User: The target is a blue (type 1) copper domain-containing protein from Actinomycetota.

Target sequence: MLADMGMTRMVGGDAPMGARMMLDAAPASTSAGTVTFVASNMGWRTHELVVMPLSDQAAAGRRVAGADGRVAEDDSLGEASSSCAAGSGEGIDAGAVGWVTLRLAPGRYELVCNLKNHYVNGMYEELTIR

Starting nanobody, numbered sequentially: EVQLVESGGGLVQPGGSLRLSCAASGRTSSIYLMAWYRQAPGKGRELVAGIFSDGRTNYADSVKGRFTISRDNAKNTLYLQMNSLRPEDTAVYYCAAVVVDRRGAFVVLVISDNYWGQGTLVTVSS

Modelled complex:
């Protein structure tokens, strides 16, 4: 509903390389078990939230983007969507909220927006599950 | 730290109305988003409605047109007005608050199972 309130100038998801972008986790560390992710988009571009594991040796932000400006999602554990966990891959439009609930074991994870160039522009954050 | 207390649940007939309240206390000036979630028996917890600090709102498709989220900033209280209630609205309703420090425009709230308090039960049945 909120995303439709006169937001006719909403920019689609695609971004040029070099635009500085940010994904903030609150908090960036929590308990193992059932974890609900609620992604809130107060910006102008469409975003998405993909949750992926991060190995003990890997640093956040180091996944390799392909020619399409996106990283591989082979190890994705789940994706939040604006359709109340419909999982359609439509993204989370400006002013919208998406969510997903996952069971997470202790470990390191990376929260990622994988729209074109968003990851390389900074849309990632490490999540520690204890 | 912000403390949240839900209230206002009860038993109501289909088609009826209820107003839920969530009183916030503590460091409430940093609240970015407040939201209502619900969990029906045997189901996972789902987002019902959210309200940002700037007043923008969002609703789950299943409740659009029937539920209205609002916030009284003077009282630090979040409300959920629930109209035209249906049996499928039966659930425990929970309040949540996201506290963020002037960060970017895309914020992810990460909520473990131990985050949730008691909630307030809404039962819709004849």
């Amino acid at each position: 509903m909120l995303a439709d309130m006169g937001m006719t100038r909403m920019v689609g998801g695609d971004a040029p390389m070099g635009a500085r972008m940010m994904l903030d986790a609150a908090p960036a560390s929590t308990s193992a078990g059932t974890v609900t992710f609620v992604a809130s988009n107060m910006g102008w571009r469409t975003h998405e939230l993909v949750v992926m594991p991060l190995s003990d040796q890997a640093a956040a932000g180091r996944r390799v983007a392909g020619a399409d400006g996106r990283v591989a999602e082979d190890d994705s554990l789940g994706e939040a969507s604006s359709s109340c966990a419909a999982g359609s891959g439509e993204g989370i439009d400006a002013g919208a909220v998406g969510w997903v609930t996952l069971r997470l074991a202790p470990g390191r994870y990376e929260l990622v927006c994988n729209l074109k160039n968003h990851y390389v522009n900074g849309m990632y954050e490490e999540l520690t599950i204890r | 730290e912000v403390q949240l207390v839900e209230s206002g649940g009860g038993l109501v007939q289909p088609g009826g109305s209820l107003r839920l309240s969530c009183a916030a206390s503590g460091r409430t000036s940093s609240i970015y988003l407040m939201a209502w979630y619900r969990q029906a028996p045997g189901k996972g917890r789902e987002l019902v409605a959210g309200i940002f600090s700037d007043g923008r709102t969002n609703y789950a498709d299943s409740v659009k047109g029937r539920f209205t989220i609002s916030r009284d900033n003077a009282k630090n209280t979040l409300y959920l007005q629930m109209n035209s209630l249906r049996p499928e609205d039966t659930a425990v309703y929970y309040c949540a608050a996201v506290v963020v420090d002037r960060r970017g425009a895309f914020v992810v709230l990460v909520i473990s199972d131990n985050y949730w308090g008691q909630g307030t039960l809404v039962t819709v049945s004849s």

All structures and outcomes come from comparing computed predictions, not from measurements.

How does the binder mutant F106Y/S112F fare?

Expert: It ranks far lower than the start. In CDR3, F106 nestles among target residues including L23, H47 and M123, while S112 hydrogen-bonds to the target's T30. The mutant has no reliable pose, so a crowded pocket or a lost hydrogen bond are only possible explanations.

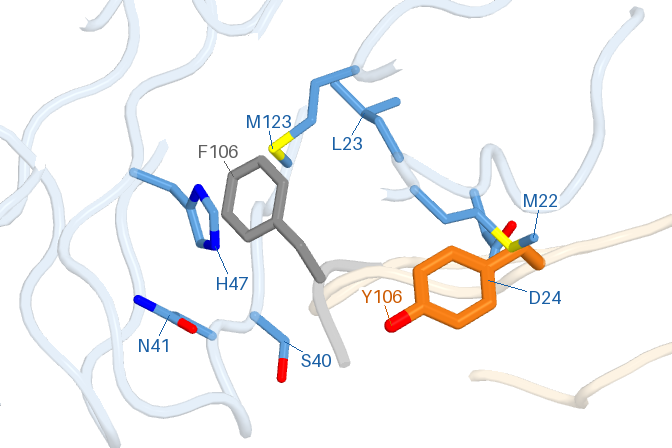
F106Y is overlaid on the earlier pose, with the old side chain gray, the new one orange, and target residues including L23, H47 and M123 blue. Throughout, dashed lines are the polar contacts of just the one model drawn; some don't hold up in repeat predictions, and the text doesn't count them.

User: What about Y32W/V108M?

Expert: This also ranks far lower. Originally, Y32 touches the target's M42, and V108 fits against its L23, F37, L49 and L111. Larger side chains may not fit, but the new placement is uncertain.

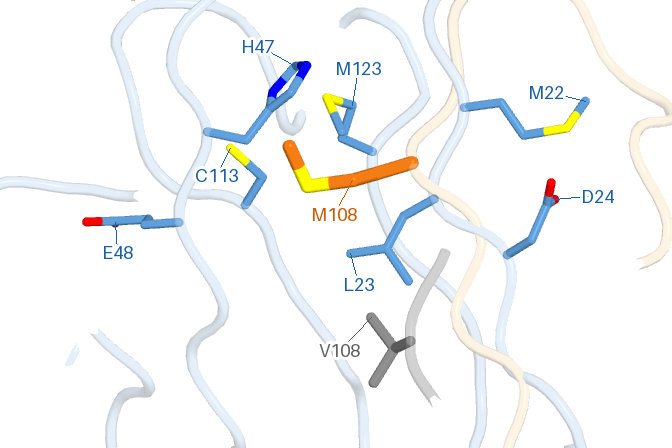
V108M is overlaid on the earlier pose near target L23, H47 and M123.

User: And F106S/L109N?

Expert: It ranks far below the start, with no dependable pose. Serine removes the pocket-filling ring, and asparagine replaces a leucine lying against target V38. Both plausibly sacrifice hydrophobic packing.

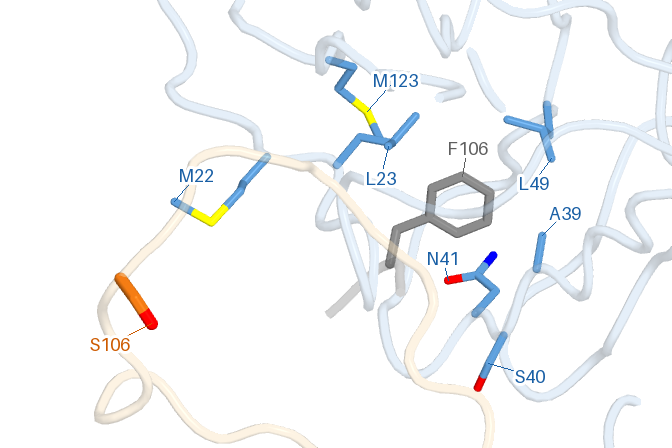
F106S is overlaid on the earlier pose beside target L23, A39 and M123.

User: What does V98I/I111T do?

Expert: It ranks lower. V98 only grazes target A26, and I111 pairs its backbone with target T36. Threonine could keep that bond, and the mutant's pose is unresolved, so the contacts leave the drop unexplained.

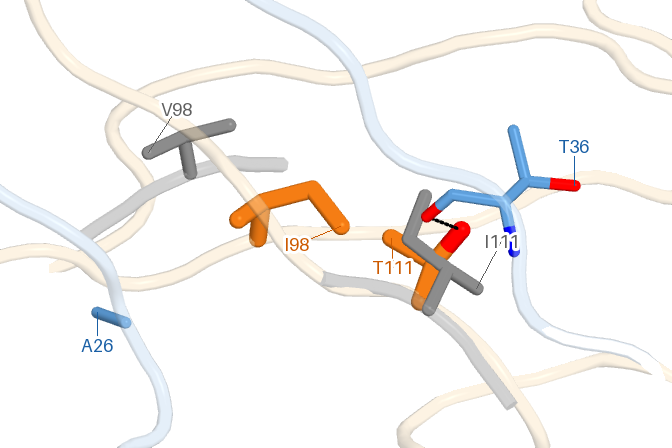
V98I and I111T appear with target A26 and T36.

User: How about N58R/V110E?

Expert: That ranks far lower. N58 rests on target V97, and V110 on target A26, F37 and L127. Burying charges on these nonpolar surfaces is probably costly, though no trustworthy pose shows it.

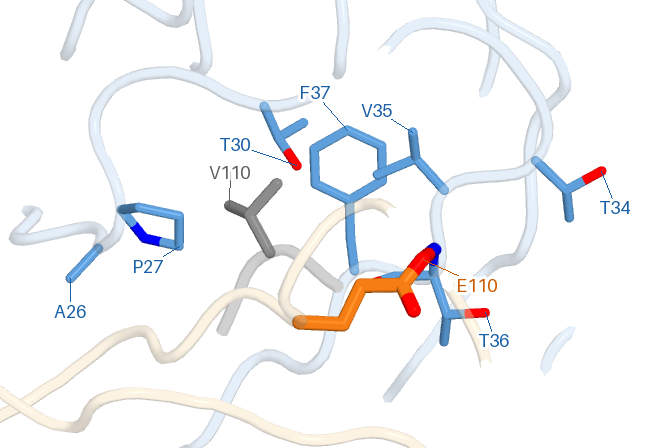
V110E is shown near target A26, P27 and F37.

User: What happens with L109I/I111N?

Expert: It ranks far higher and becomes the best design so far. Previously, L109 and I111 paired their backbones with target V38 and T36. Now the pose shifts, and the CDR3 strand slips by one residue. I109 takes over V110's place on target A26, F37 and L127, while binder V107 moves into V108's site. N111 hydrogen-bonds to target T30 and the backbone of S31, although binder Y32 loses target M42.

Isoleucine favors extended strands and asparagine suits a polar patch, which may stabilize this alignment. Neither substitution can be credited alone.

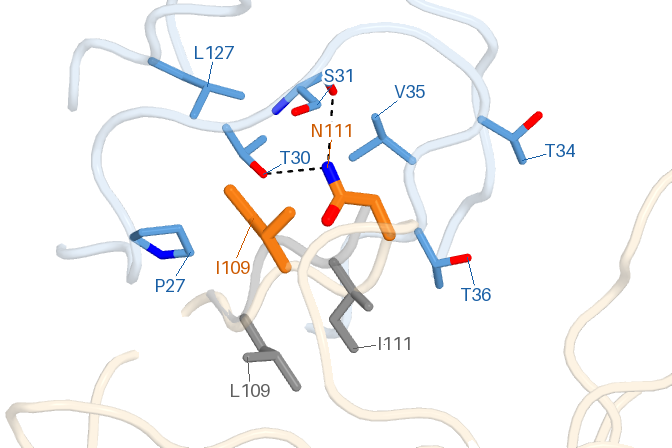
L109I and I111N appear with target P27, T30, S31 and L127.

User: With L109I/I111N carried forward, what does Y59A/V108W do?

Expert: The mutant ranks far lower. Binder position 59 only brushes the target before and after. W108 keeps valine's backbone bond to target V38 and adds contact with S40, so the contacts offer no clear cause.

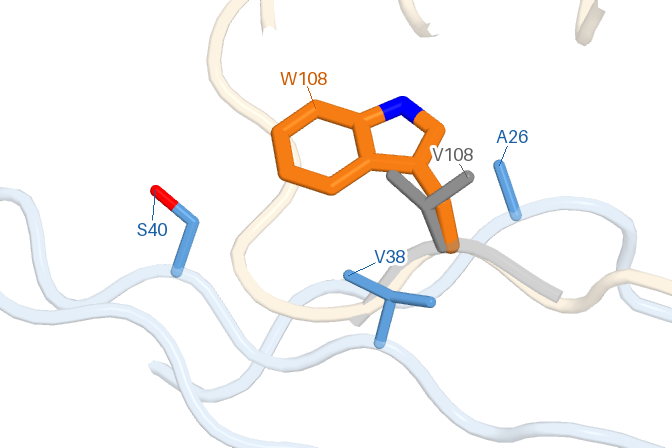
V108W is shown with target A26, V38 and S40.

User: And V108W/I109P?

Expert: It too ranks far lower, without a settled pose. Proline lacks an amide hydrogen and could disrupt position 109's backbone pairing with target A26. However, V108W is shared with the previous mutant and may contribute.

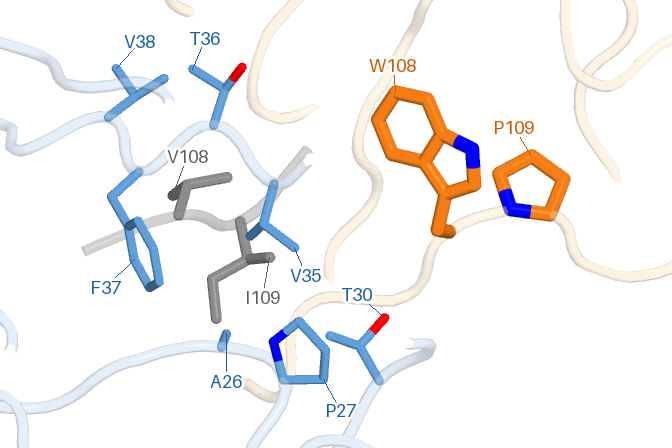
V108W and I109P are overlaid on the earlier pose near target A26, F37 and V38.

User: How does R56I/I109L compare?

Expert: It ranks far below the best design so far and cannot be placed reliably. Isoleucine cannot reproduce R56's hydrogen bond to target S40. Restoring leucine at 109 may also undermine the shifted alignment against target F37 and L127.

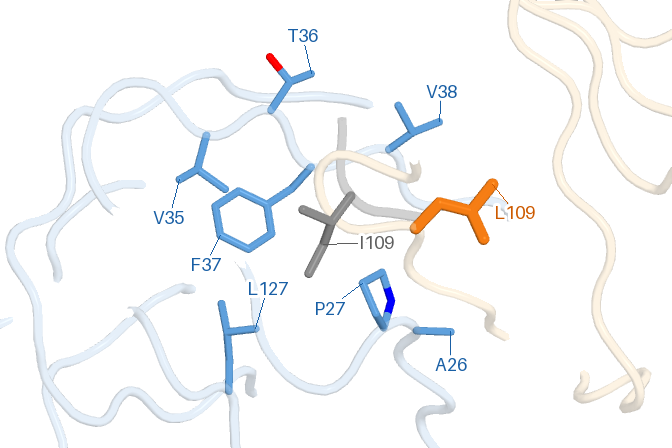
I109L appears beside target P27, F37 and L127.

User: What about D101W/I109D?

Expert: This pair ranks far lower. D101 has no lasting target contact, whereas I109 covers a hydrophobic patch. Aspartate probably suits that patch poorly, although the pose is uncertain and tryptophan could also disturb the loop.

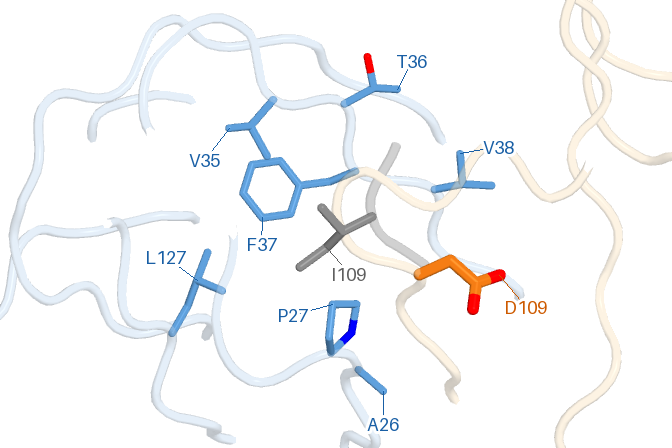
I109D is shown near target A26, F37 and L127.

User: Where does V110L/D113L land?

Expert: Far lower in the ranking, with no clear pose. V110 pairs its backbone with target T36, and D113 hydrogen-bonds to target T30 and S31. A leucine side chain cannot replace aspartate's bonds, which may loosen this end of CDR3.

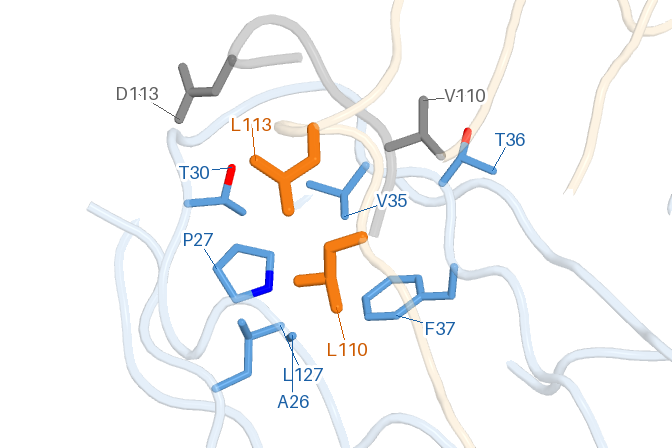
V110L and D113L appear with target T30, T36 and F37.

User: And D54M/V107M?

Expert: It ranks far lower, even though M54 packs against target M42, which D54 only skimmed. The pose shifts, and M107 lies by target D24 and S40, abandoning valine's site against F37, L49 and L111. Methionine may be too long for that hollow.

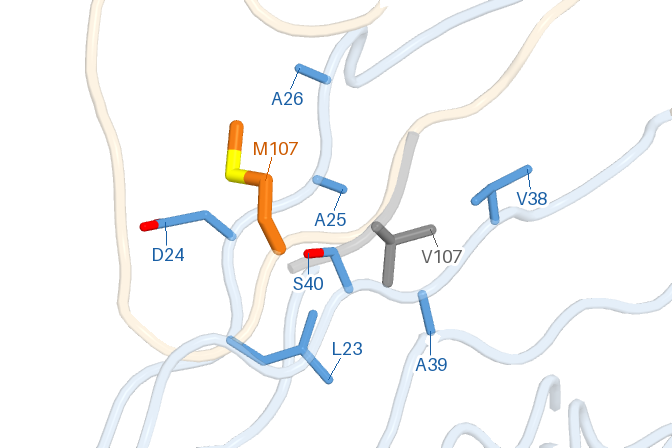
V107M is shown with target D24, A26 and S40.

User: What comes of N58A/D113L?

Expert: The mutant ranks far lower, and its placement is unreliable. Alanine shortens a side chain that touches target V97 and W99, while D113L again removes a polar partner for target T30 and S31. Either loss could matter.

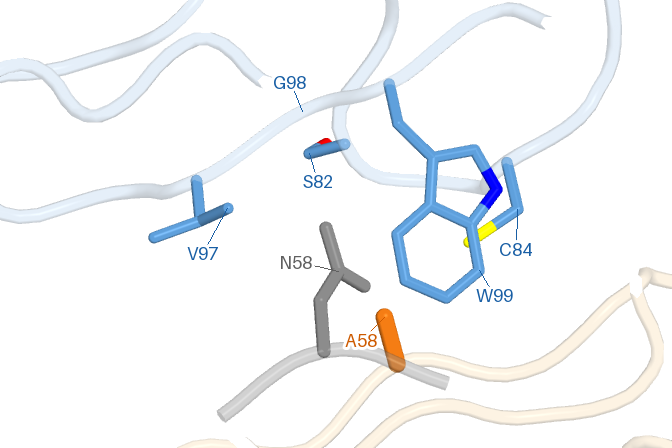
N58A appears near target V97 and W99.

User: How about N58F/S112D?

Expert: This ranks higher, making it the best design so far. In CDR2, F58 keeps asparagine's contacts with target V97 and W99 and also reaches V38. S112 hardly touched target S31, and D112 has no stable contact. The ring's broader hydrophobic coverage seems the likelier cause, but no mutant separates the two.

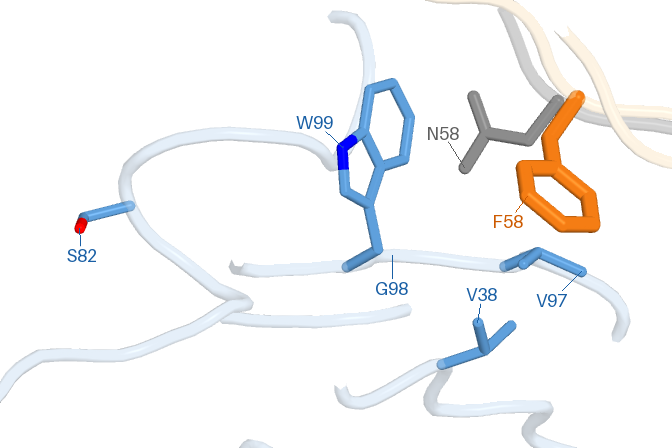
N58F is shown with target V38, V97 and W99.

User: Keeping N58F/S112D as well, what does R56D/V110S do?

Expert: It ranks far lower. D56 loses arginine's contacts with target S40 and M42. S110 loses the backbone pairing with target T36, perhaps because serine favors strands less than valine does. Binder F52 also comes away from target V38 and V97.

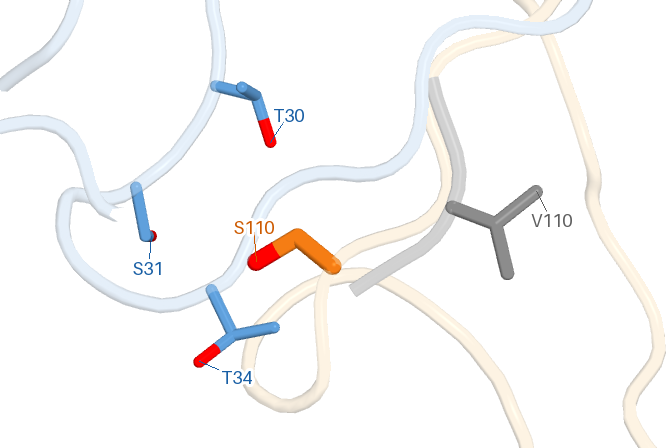
V110S appears near target T30, S31 and T34, with the old binder overlaid on the new pose.

User: And V108I/N111Q?

Expert: That ranks lower. I108 retains the backbone bond to target V38. Q111 still hydrogen-bonds to target T30 but loses the S31 backbone, and binder D113 loses its bonds to both. Glutamine's extra length may upset this polar network, though V108I could contribute.

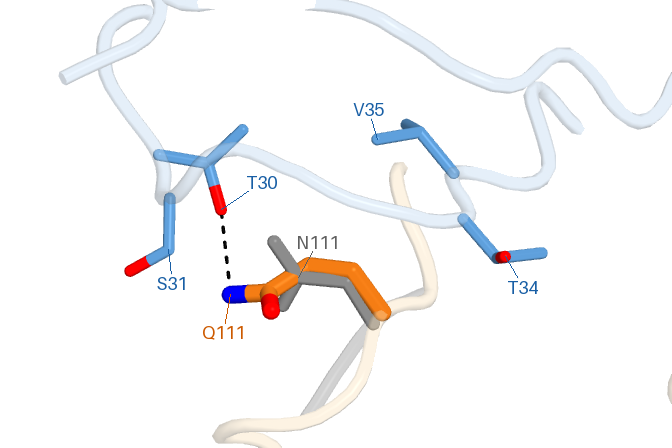
N111Q is shown with target T30, S31 and V35.

User: Which design is best overall, and what does this target want?

Expert: N58F/L109I/I111N/S112D ranks far higher than the start and has a confidently predicted interface.

Its sequence: EVQLVESGGGLVQPGGSLRLSCAASGRTSSIYLMAWYRQAPGKGRELVAGIFSDGRTFYADSVKGRFTISRDNAKNTLYLQMNSLRPEDTAVYYCAAVVVDRRGAFVVIVNDDNYWGQGTLVTVSS

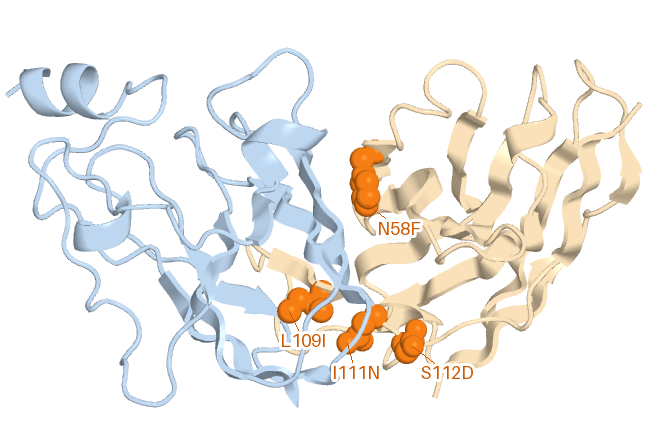
The whole final complex shows the target in pale blue, the binder in pale orange, and the N58F/L109I/I111N/S112D side chains as orange spheres.

The predictions favor a CDR3 strand, binder residues 106 to 110, that pairs its backbone with target D24 and A26 on one side and T36, V38 and S40 on the other. Along it, aromatic F106 sits by target L23 and H47, while branched, hydrophobic V107 and I109 flank target F37. Short polar N111 and D113 then meet target T30 and S31. In CDR2, aromatic F52 and F58 cover the target's V38, V97 and W99 patch, and R56 hydrogen-bonds to its S40.

Because the substitutions come in pairs, individual preferences remain inferences. The predictions argue against charge or proline in the strand's hydrophobic sites, bulkier replacements for its valines, and loss of the hydrogen-bonding side chains at binder positions 56 and 113.